# A nanobody against a TonB C-terminal domain

This site on a TonB C-terminal domain-containing protein from Burkholderiales posed a problem of mixed chemistry. Exposed hydrophobic side chains lay among charges of both signs, so a binder had to cover the greasy patch without stranding its polar neighbours. All structures and binding effects described here came from computation, not experiment.

Target sequence: MKKLLLATAILVSSFSAFASEVAPAVDKQTCEKPVYPKSALMNEETGTVVLSVLIGPDGAVVDSKVEKSSGSKALDKATQKIYSSCKFKPGAKDGKPQQAWTKLEYVWSLS

Starting nanobody: QVQLVESGGGLVQPGRSLRLSCAASGYTDDFILMAWYRQAPGKQRELVASIFIRGRTRYADSVKGRFTISRDNGKNTVYLQMNSLKPEDTAVYYCNVDVNEYWGQGTQVTVSS

The predicted pose of the binder on its target:
């Protein structure tokens, strides 16, 4: 009597059906050239600005807010002006463009 | 548009001096901060010295006591007096104004041992 043990390999394809979300992305080459504000230079003000920028499904800047101030209102405002001038690739959910926030960081340094 | 033209570079022996100049043209506004940077082959560009419109200066530790930055506000011109030159000072020297992205062609300084 031949006993054939067929091991049935169950192919468990655990396809995790996560929604694909892509955050908006800046095209830095499209941004206005950064200009150090004269008042900030005079006062030797430096620092890091963190913005949240709301990007529409067409890649347009809809809104922005300062998440982390540099400690200088002039530097914070200049950072918002720079990123409002940029073109963005819009965010997407499952390949469809959507309005979404993205975070951006800018460092103002004298060195 | 702002145009930056560096001059005064050359080949010199160790211990000698050079004076660099940079004329900024294209606009009438005074620059608040004028600076010299340098870049040696295979290295990142570094600040050498800077001078504010009212004369406050900063120097890299490697050049303190040997280099002197000065400016002529009437001419929008910045100078770098480089004394006691060492082989380690060999680089292309660039001027910069108001922490802008403008970089001239630079001027080569070579200190041959």
């Amino acid at each position: 009597m031949k006993k054939l043990l067929l091991a049935t390999a169950i192919l468990v394809s655990s396809f995790s059906a996560f929604a694909s979300e892509v955050a908006p992305a800046v095209d830095k080459q499209t941004c206005e050239k950064p200009v150090y504000p004269k008042s900030a230079l005079m006062n030797e003000e430096t620092g890091t600005v963190v913005l949240s920028v709301l990007i529409g499904p067409d890649g347009a800047v809809v809104d922005s807010k300062v998440e982390k101030s540099s400690g200088s209102k002039a530097l914070d405002k200049a950072t918002q002006k720079i990123y409002s001038s940029c073109k963005f690739k819009p965010g997407a959910k499952d390949g469809k463009p959507q309005q979404a926030w993205t975070k951006l960081e800018y460092v103002w340094s004298l060195s | 548009q702002v145009q930056l033209v560096e001059s005064g570079g050359g080949l010199v022996q160790p211990g000698r001096s050079l004076r660099l100049s940079c004329a900024a043209s294209g606009y009438t506004d005074d620059f608040i901060l004028m600076a010299w940077y340098r870049q040696a082959p295979g290295k990142q560009r570094e600040l050498v010295a800077s001078i504010f419109i009212r004369g406050r200066t900063r120097y890299a530790d490697s050049v303190k006591g040997r280099f002197t930055i000065s400016r002529d506000n009437g001419k929008n011109t910045v100078y770098l007096q480089m004394n006691s030159l060492k082989p380690e000072d060999t680089a292309v020297y660039y001027c910069n104004v108001d922490v802008n992205e403008y970089w001239g062609q630079g001027t080569q300084v070579t200190v041959s041992s």

Numbering is sequential along each chain, not an antibody scheme. The target offered helical Lys38, Leu41 and Met42, flanked by loops bearing Lys33, Tyr36 and Glu44 and by a tail ending in Leu110 and Ser111.

## The helix and the loop before it

The first step combined L33Y and D98W. The binder's Leu33 and Asp98 both touched target Leu41, and Asp98 formed a salt bridge with target Lys38. Predicted binding seemed level with the running best, which stayed unchanged. Both rings met Leu41, while Trp98 lay against Lys38 and hydrogen-bonded to the target's Tyr36 backbone, perhaps offsetting the lost bridge.

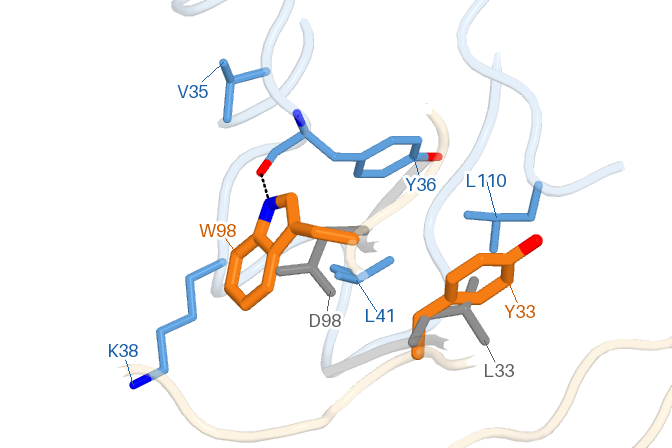
L33Y and D98W near target Tyr36, Lys38 and Leu41, with old side chains gray, new ones orange and target residues blue. Dashes in these pictures mark polar contacts in a single prediction; the text goes by what most predictions agree on, which may be fewer bonds.

Next came D30N and E101Y. The binder's Asp30 grazed target Lys38, and its Glu101 rested against target Lys33. The pair was likely beneficial for binding and became the running best. Asn30 made no lasting contact, whereas Tyr101 packed on target Val35 and formed a backbone hydrogen bond with Lys33. That suggested a better fit along the loop, though neither substitution was tested alone.

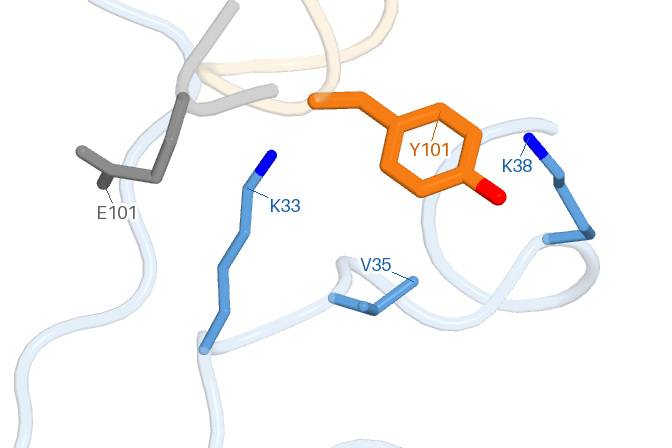
E101Y near target Lys33 and Val35, with the old binder overlaid on the new pose.

D98W with Y101E replaced the binder's partner for target Lys38 and Leu41, along with its ring beside Lys33 and Val35. The model indicated that the target would be held far more weakly, and the pair was dropped. No reliable pose emerged. Tryptophan had been tolerated alongside Tyr33, so its effect may have depended on its neighbours.

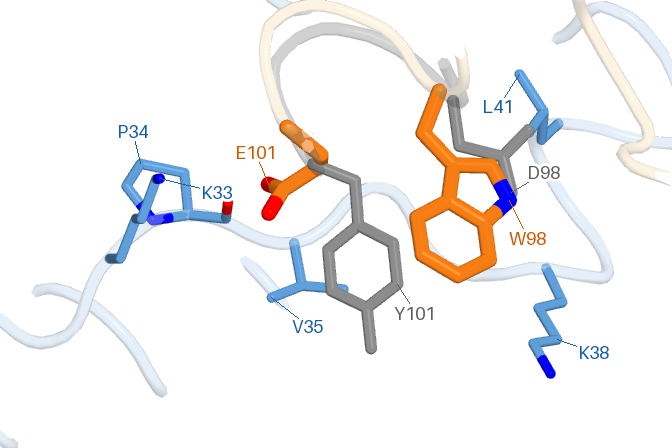
D98W and Y101E near target Lys33, Val35, Lys38 and Leu41.

L33Y with Y101E changed the binder's leucine on target Leu41 and the same loop-facing ring. On this prediction, binding would be much weaker, so neither was kept. Tyr33 still touched Leu41, and Glu101 paired with target Lys38. The new salt bridge apparently could not replace the contacts along the loop, although Tyr33 may also have cost something.

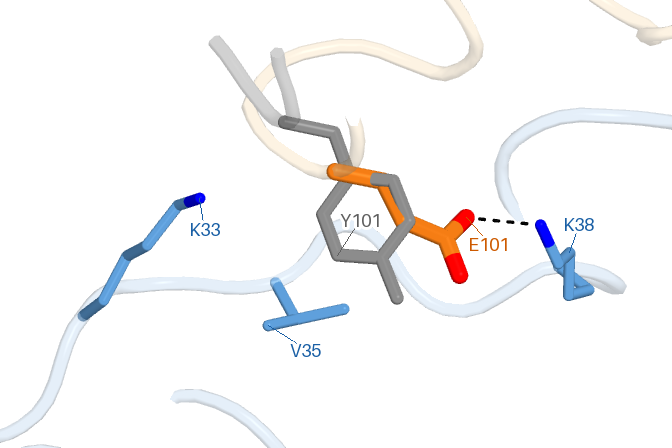
Y101E near target Lys33, Val35 and Lys38.

L33Y was then paired with D98N, altering two binder residues on target Leu41, one also bridging to Lys38. Computed binding came out weaker than for the running best, which stood. Both replacements still reached Leu41, but neutral asparagine lost the salt bridge without gaining the backbone bond that tryptophan had found, a plausible cause.

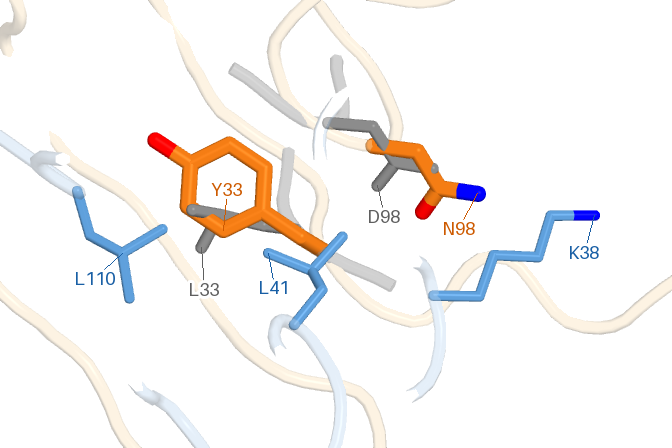
L33Y and D98N near target Lys38 and Leu41.

## The tail and the Glu44 edge

Y27N and V99N replaced the binder's Tyr27, which brushed target Lys38, and Val99, which packed on target Tyr36. This binder was predicted to bind more weakly and was set aside. Asn27 held no steady contact, and Asn99 hydrogen-bonded to target Ser111 and the Ser109 backbone. These bonds seemed a poor exchange for packing on Tyr36, particularly as binder Tyr101 also lost its backbone bond and Val35 contact.

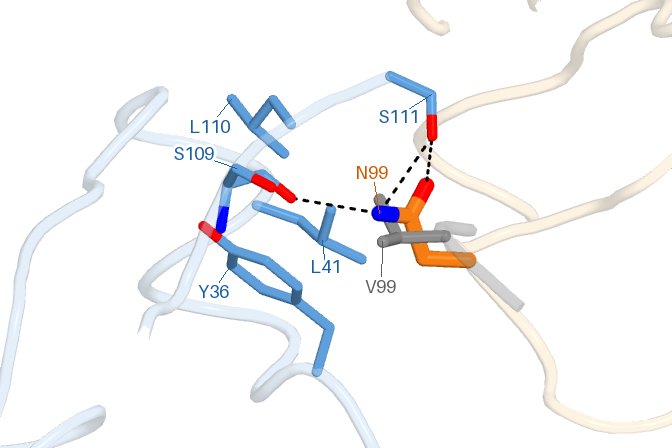
V99N near target Tyr36, Ser109 and Ser111.

The next step made L33W and F52L. The binder's Leu33 touched target Leu41, and its Phe52 lay against target Glu44 and Leu110. Predicted binding strength was higher, making this the running best. Trp33 spanned Leu41 and Leu110, Leu52 met target Met42 and Glu44, and the binder's framework Tyr37 hydrogen-bonded to the Leu110 backbone. A firmer grip on the tail probably outweighed Tyr101 again losing its backbone bond and Val35 contact.

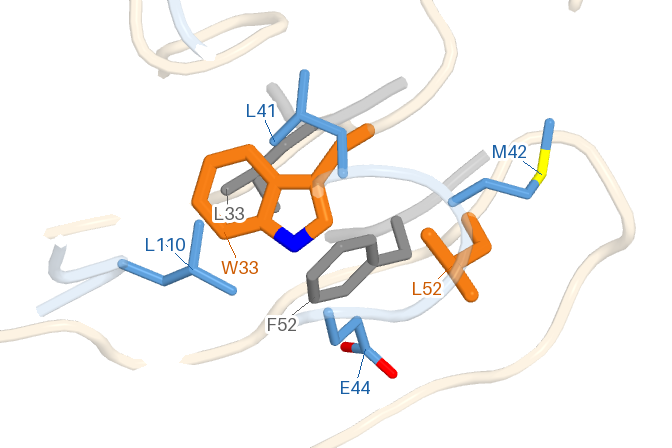
L33W and F52L near target Leu41, Met42, Glu44 and Leu110.

I32M and L52E changed the binder's Ile32, nestled against target Lys38, Leu41 and Met42, and Leu52, on Met42 and Glu44. The pair was likely very detrimental to binding and was discarded. The complex could not be placed with confidence. A carboxylate beside Glu44 could have been repelled, and flexible methionine may have fitted the helix less well.

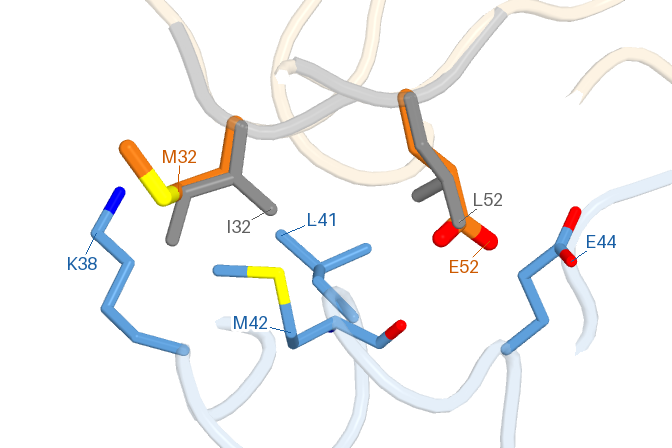
I32M and L52E near target Lys38, Leu41, Met42 and Glu44, with the variant overlaid on the earlier pose.

Y27Q and W33M replaced the binder's glancing contact with target Lys38 and its indole across Leu41 and Leu110. The target was expected to be held more weakly, and the running best remained. Gln27 found no stable partner. Met33 reached both leucines, but binder Tyr37 let go of target Leu110 and Ser111, hinting that position 33 helped seat the tail.

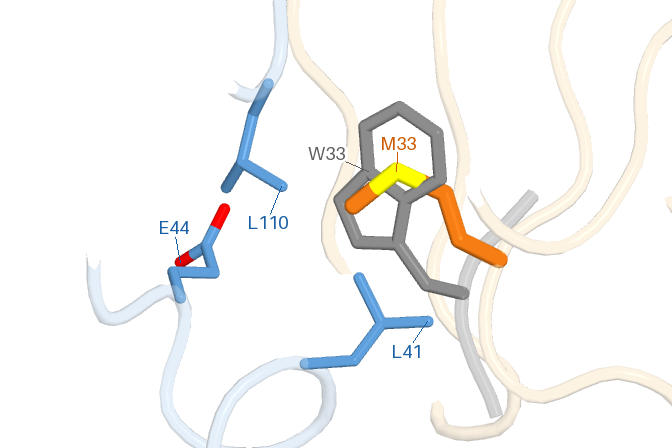
W33M near target Leu41 and Leu110.

L52A and V99L shortened the binder side chain on target Met42 and Glu44 and lengthened the one on Tyr36. By this prediction, binding would be far weaker, and both were abandoned. Leu99 kept Tyr36 and reached target Leu110, on which binder Tyr37 stopped packing. Ala52 lost steady contact, so a gap there or crowding at the tail could have been responsible.

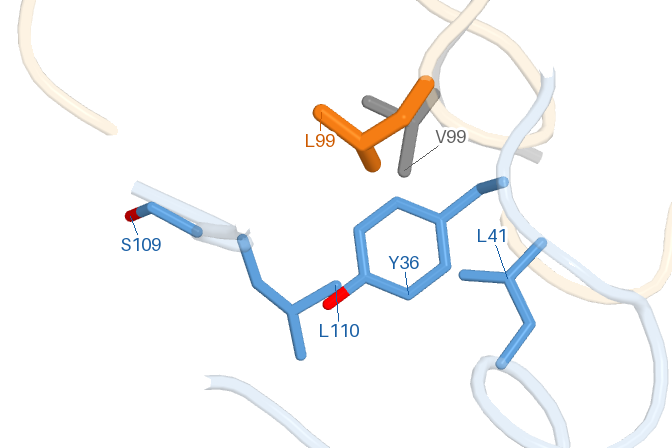
V99L near target Tyr36 and Leu110.

W33R came with N100V. The binder's Trp33 covered target Leu41 and Leu110, while its Asn100 had no consistent contact. Modelled binding came out stronger, and both were carried forward. Arg33 packed on Leu110 and hydrogen-bonded to its backbone, and binder Leu47 met target Ser111. Arginine's long stem and polar tip seemed suited to an exposed tail, though Val100, also without steady contact, could have acted indirectly.

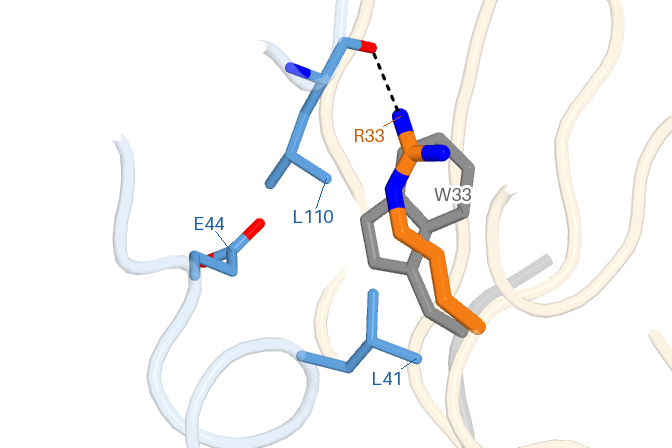
W33R near target Leu41 and Leu110.

R33I and R58K replaced that arginine on target Leu110 and the binder's Arg58, which packed on and bridged to target Glu44. The binder was predicted to bind more weakly, so both arginines stayed. Lys58 preserved the bridge without the packing, Ile33 only grazed target Leu41, and Tyr37 lost its bond to Leu110. Release of the tail was the likelier cause.

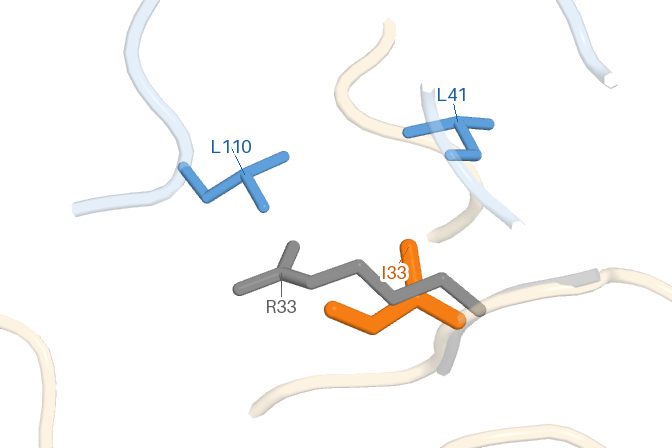
R33I near target Leu41 and Leu110.

## Across the helix and its flanks

R58I and D98S removed the binder's charges facing target Glu44 and Lys38, the latter from a residue also touching Leu41. Predicted binding fell far below the running best, and neither was retained. No dependable pose remained, plausibly because salt bridges on both sides of the hydrophobic patch were removed together.

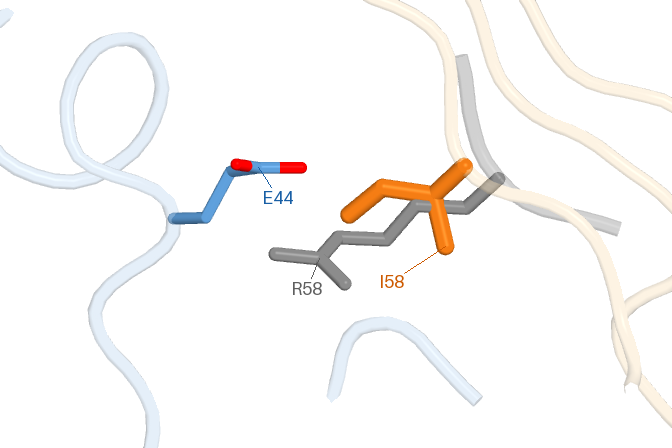
R58I near target Glu44.

R33K and I53L were conservative substitutions of binder residues on target Leu110 and Met42, respectively. They were likely highly detrimental to binding and were not adopted. The docking became uncertain, leaving no contacts to explain why. Lysine lacks arginine's broad hydrogen-bonding head and leucine branches differently from isoleucine, and either could have mattered.

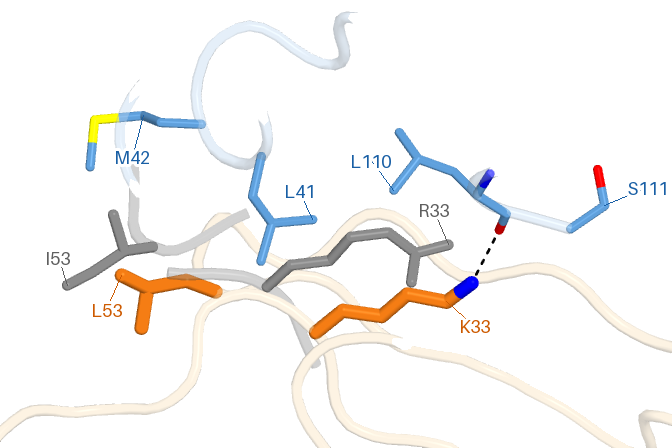
R33K and I53L near target Met42 and Leu110.

R33S and Y101I replaced the binder's arginine on target Leu110 and its tyrosine, by then resting on target Lys33 and Pro34. The computed hold on the target was much weaker, leaving the running best in place. Ile101 kept both loop contacts, but Ser33 scarcely reached target Leu41 and lost Leu110, which pointed to the tail again.

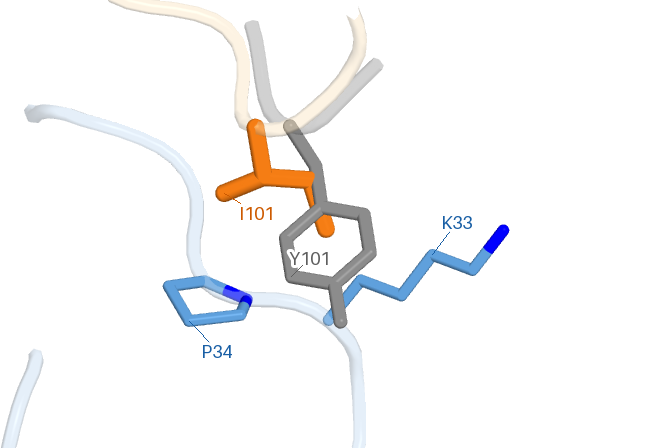
Y101I near target Lys33 and Pro34.

D98P and Y101F changed the binder's aspartate on target Lys38 and Leu41 and its ring on Lys33 and Pro34. The prediction was for far weaker binding, and the pair was rejected. No trustworthy arrangement was found. Proline, which removed the charge and constrained the CDR3 backbone, seemed a likelier culprit than the missing hydroxyl.

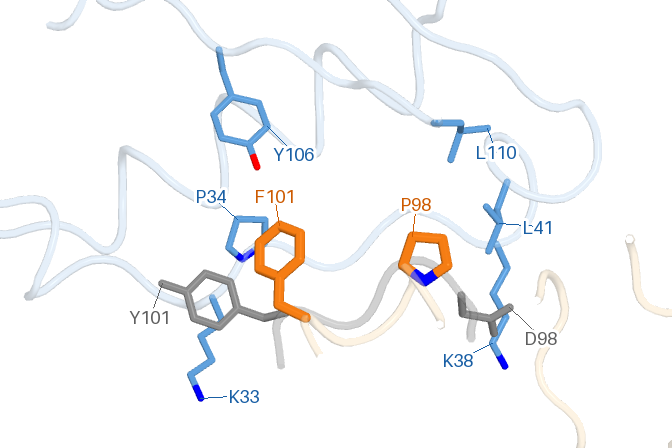
D98P and Y101F near target Lys33, Pro34, Lys38 and Leu41.

I32F and L52N altered the binder's Ile32, against target Lys38, Leu41 and Met42, and Leu52, now touching only Glu44. Modelled binding came out much weaker, so neither went forward. The pose was unresolved. Phenylalanine may have crowded the helix, while asparagine offered less nonpolar surface than leucine.

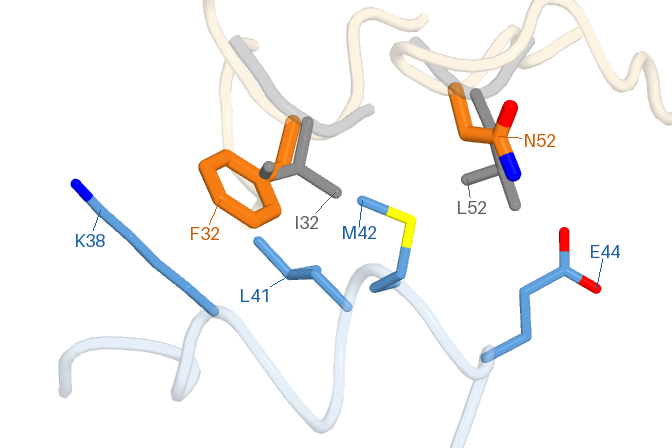
I32F and L52N near target Lys38, Leu41, Met42 and Glu44.

L52D and Y101K put charges where the binder touched target Glu44 and the Lys33–Pro34 loop, respectively. This binder was expected to bind far more weakly and was not kept. It had no convincing pose. Each new charge would have faced one of the same sign, making repulsion a reasonable inference.

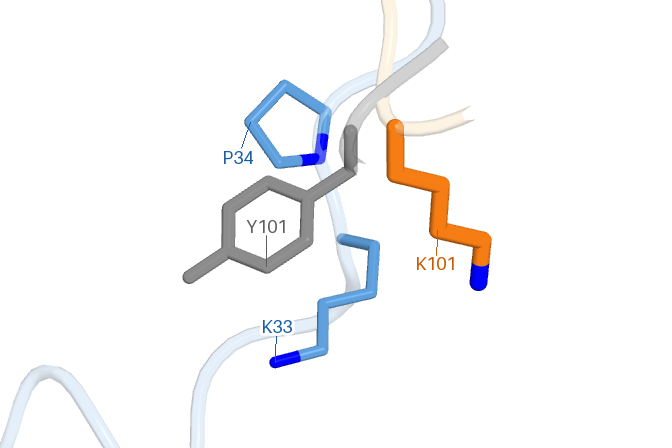
Y101K near target Lys33 and Pro34, with the variant overlaid on the earlier pose.

## The whole interface

The best design carried D30N, L33R, F52L, N100V and E101Y. It was predicted to bind far better than the start, with moderate confidence in the modelled interface.

Final nanobody: QVQLVESGGGLVQPGRSLRLSCAASGYTDNFIRMAWYRQAPGKQRELVASILIRGRTRYADSVKGRFTISRDNGKNTVYLQMNSLKPEDTAVYYCNVDVVYYWGQGTQVTVSS

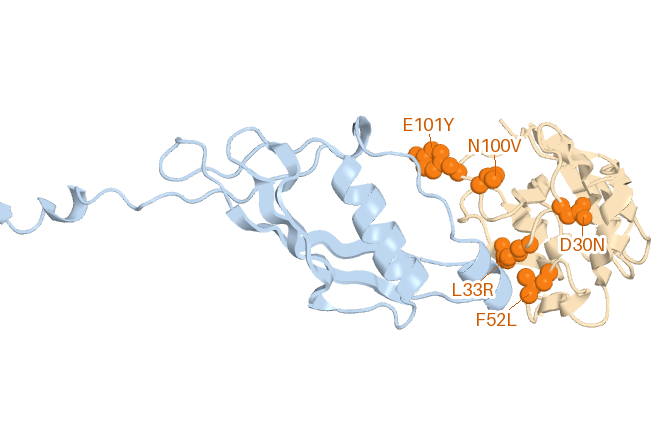
The final complex, with the target pale blue, the binder pale orange and side chains differing from the start as orange spheres.

Because substitutions came in pairs, the preferences at single positions remained inferences. Over the target's helix, the predictions favored branched hydrophobic binder residues: Ile32 against Lys38, Leu41 and Met42, and Ile53 against Met42. They favored complementary charges on either side, with binder Asp98 facing Lys38 and Arg56 and Arg58 facing Glu44, beside a nonpolar Leu52.

At the target's tail, they favored a long side chain at binder position 33 that could both pack on Leu110 and hydrogen-bond to its backbone, as arginine did, supported by framework Tyr37 and Leu47. Along the loop, they favored binder Val99 on target Tyr36 and Tyr101 on target Lys33 and Pro34. The things to avoid in the binder were short side chains at 33, small, polar or acidic ones at 52, charges at 101, proline at 98, and giving up a salt bridge with nothing in return.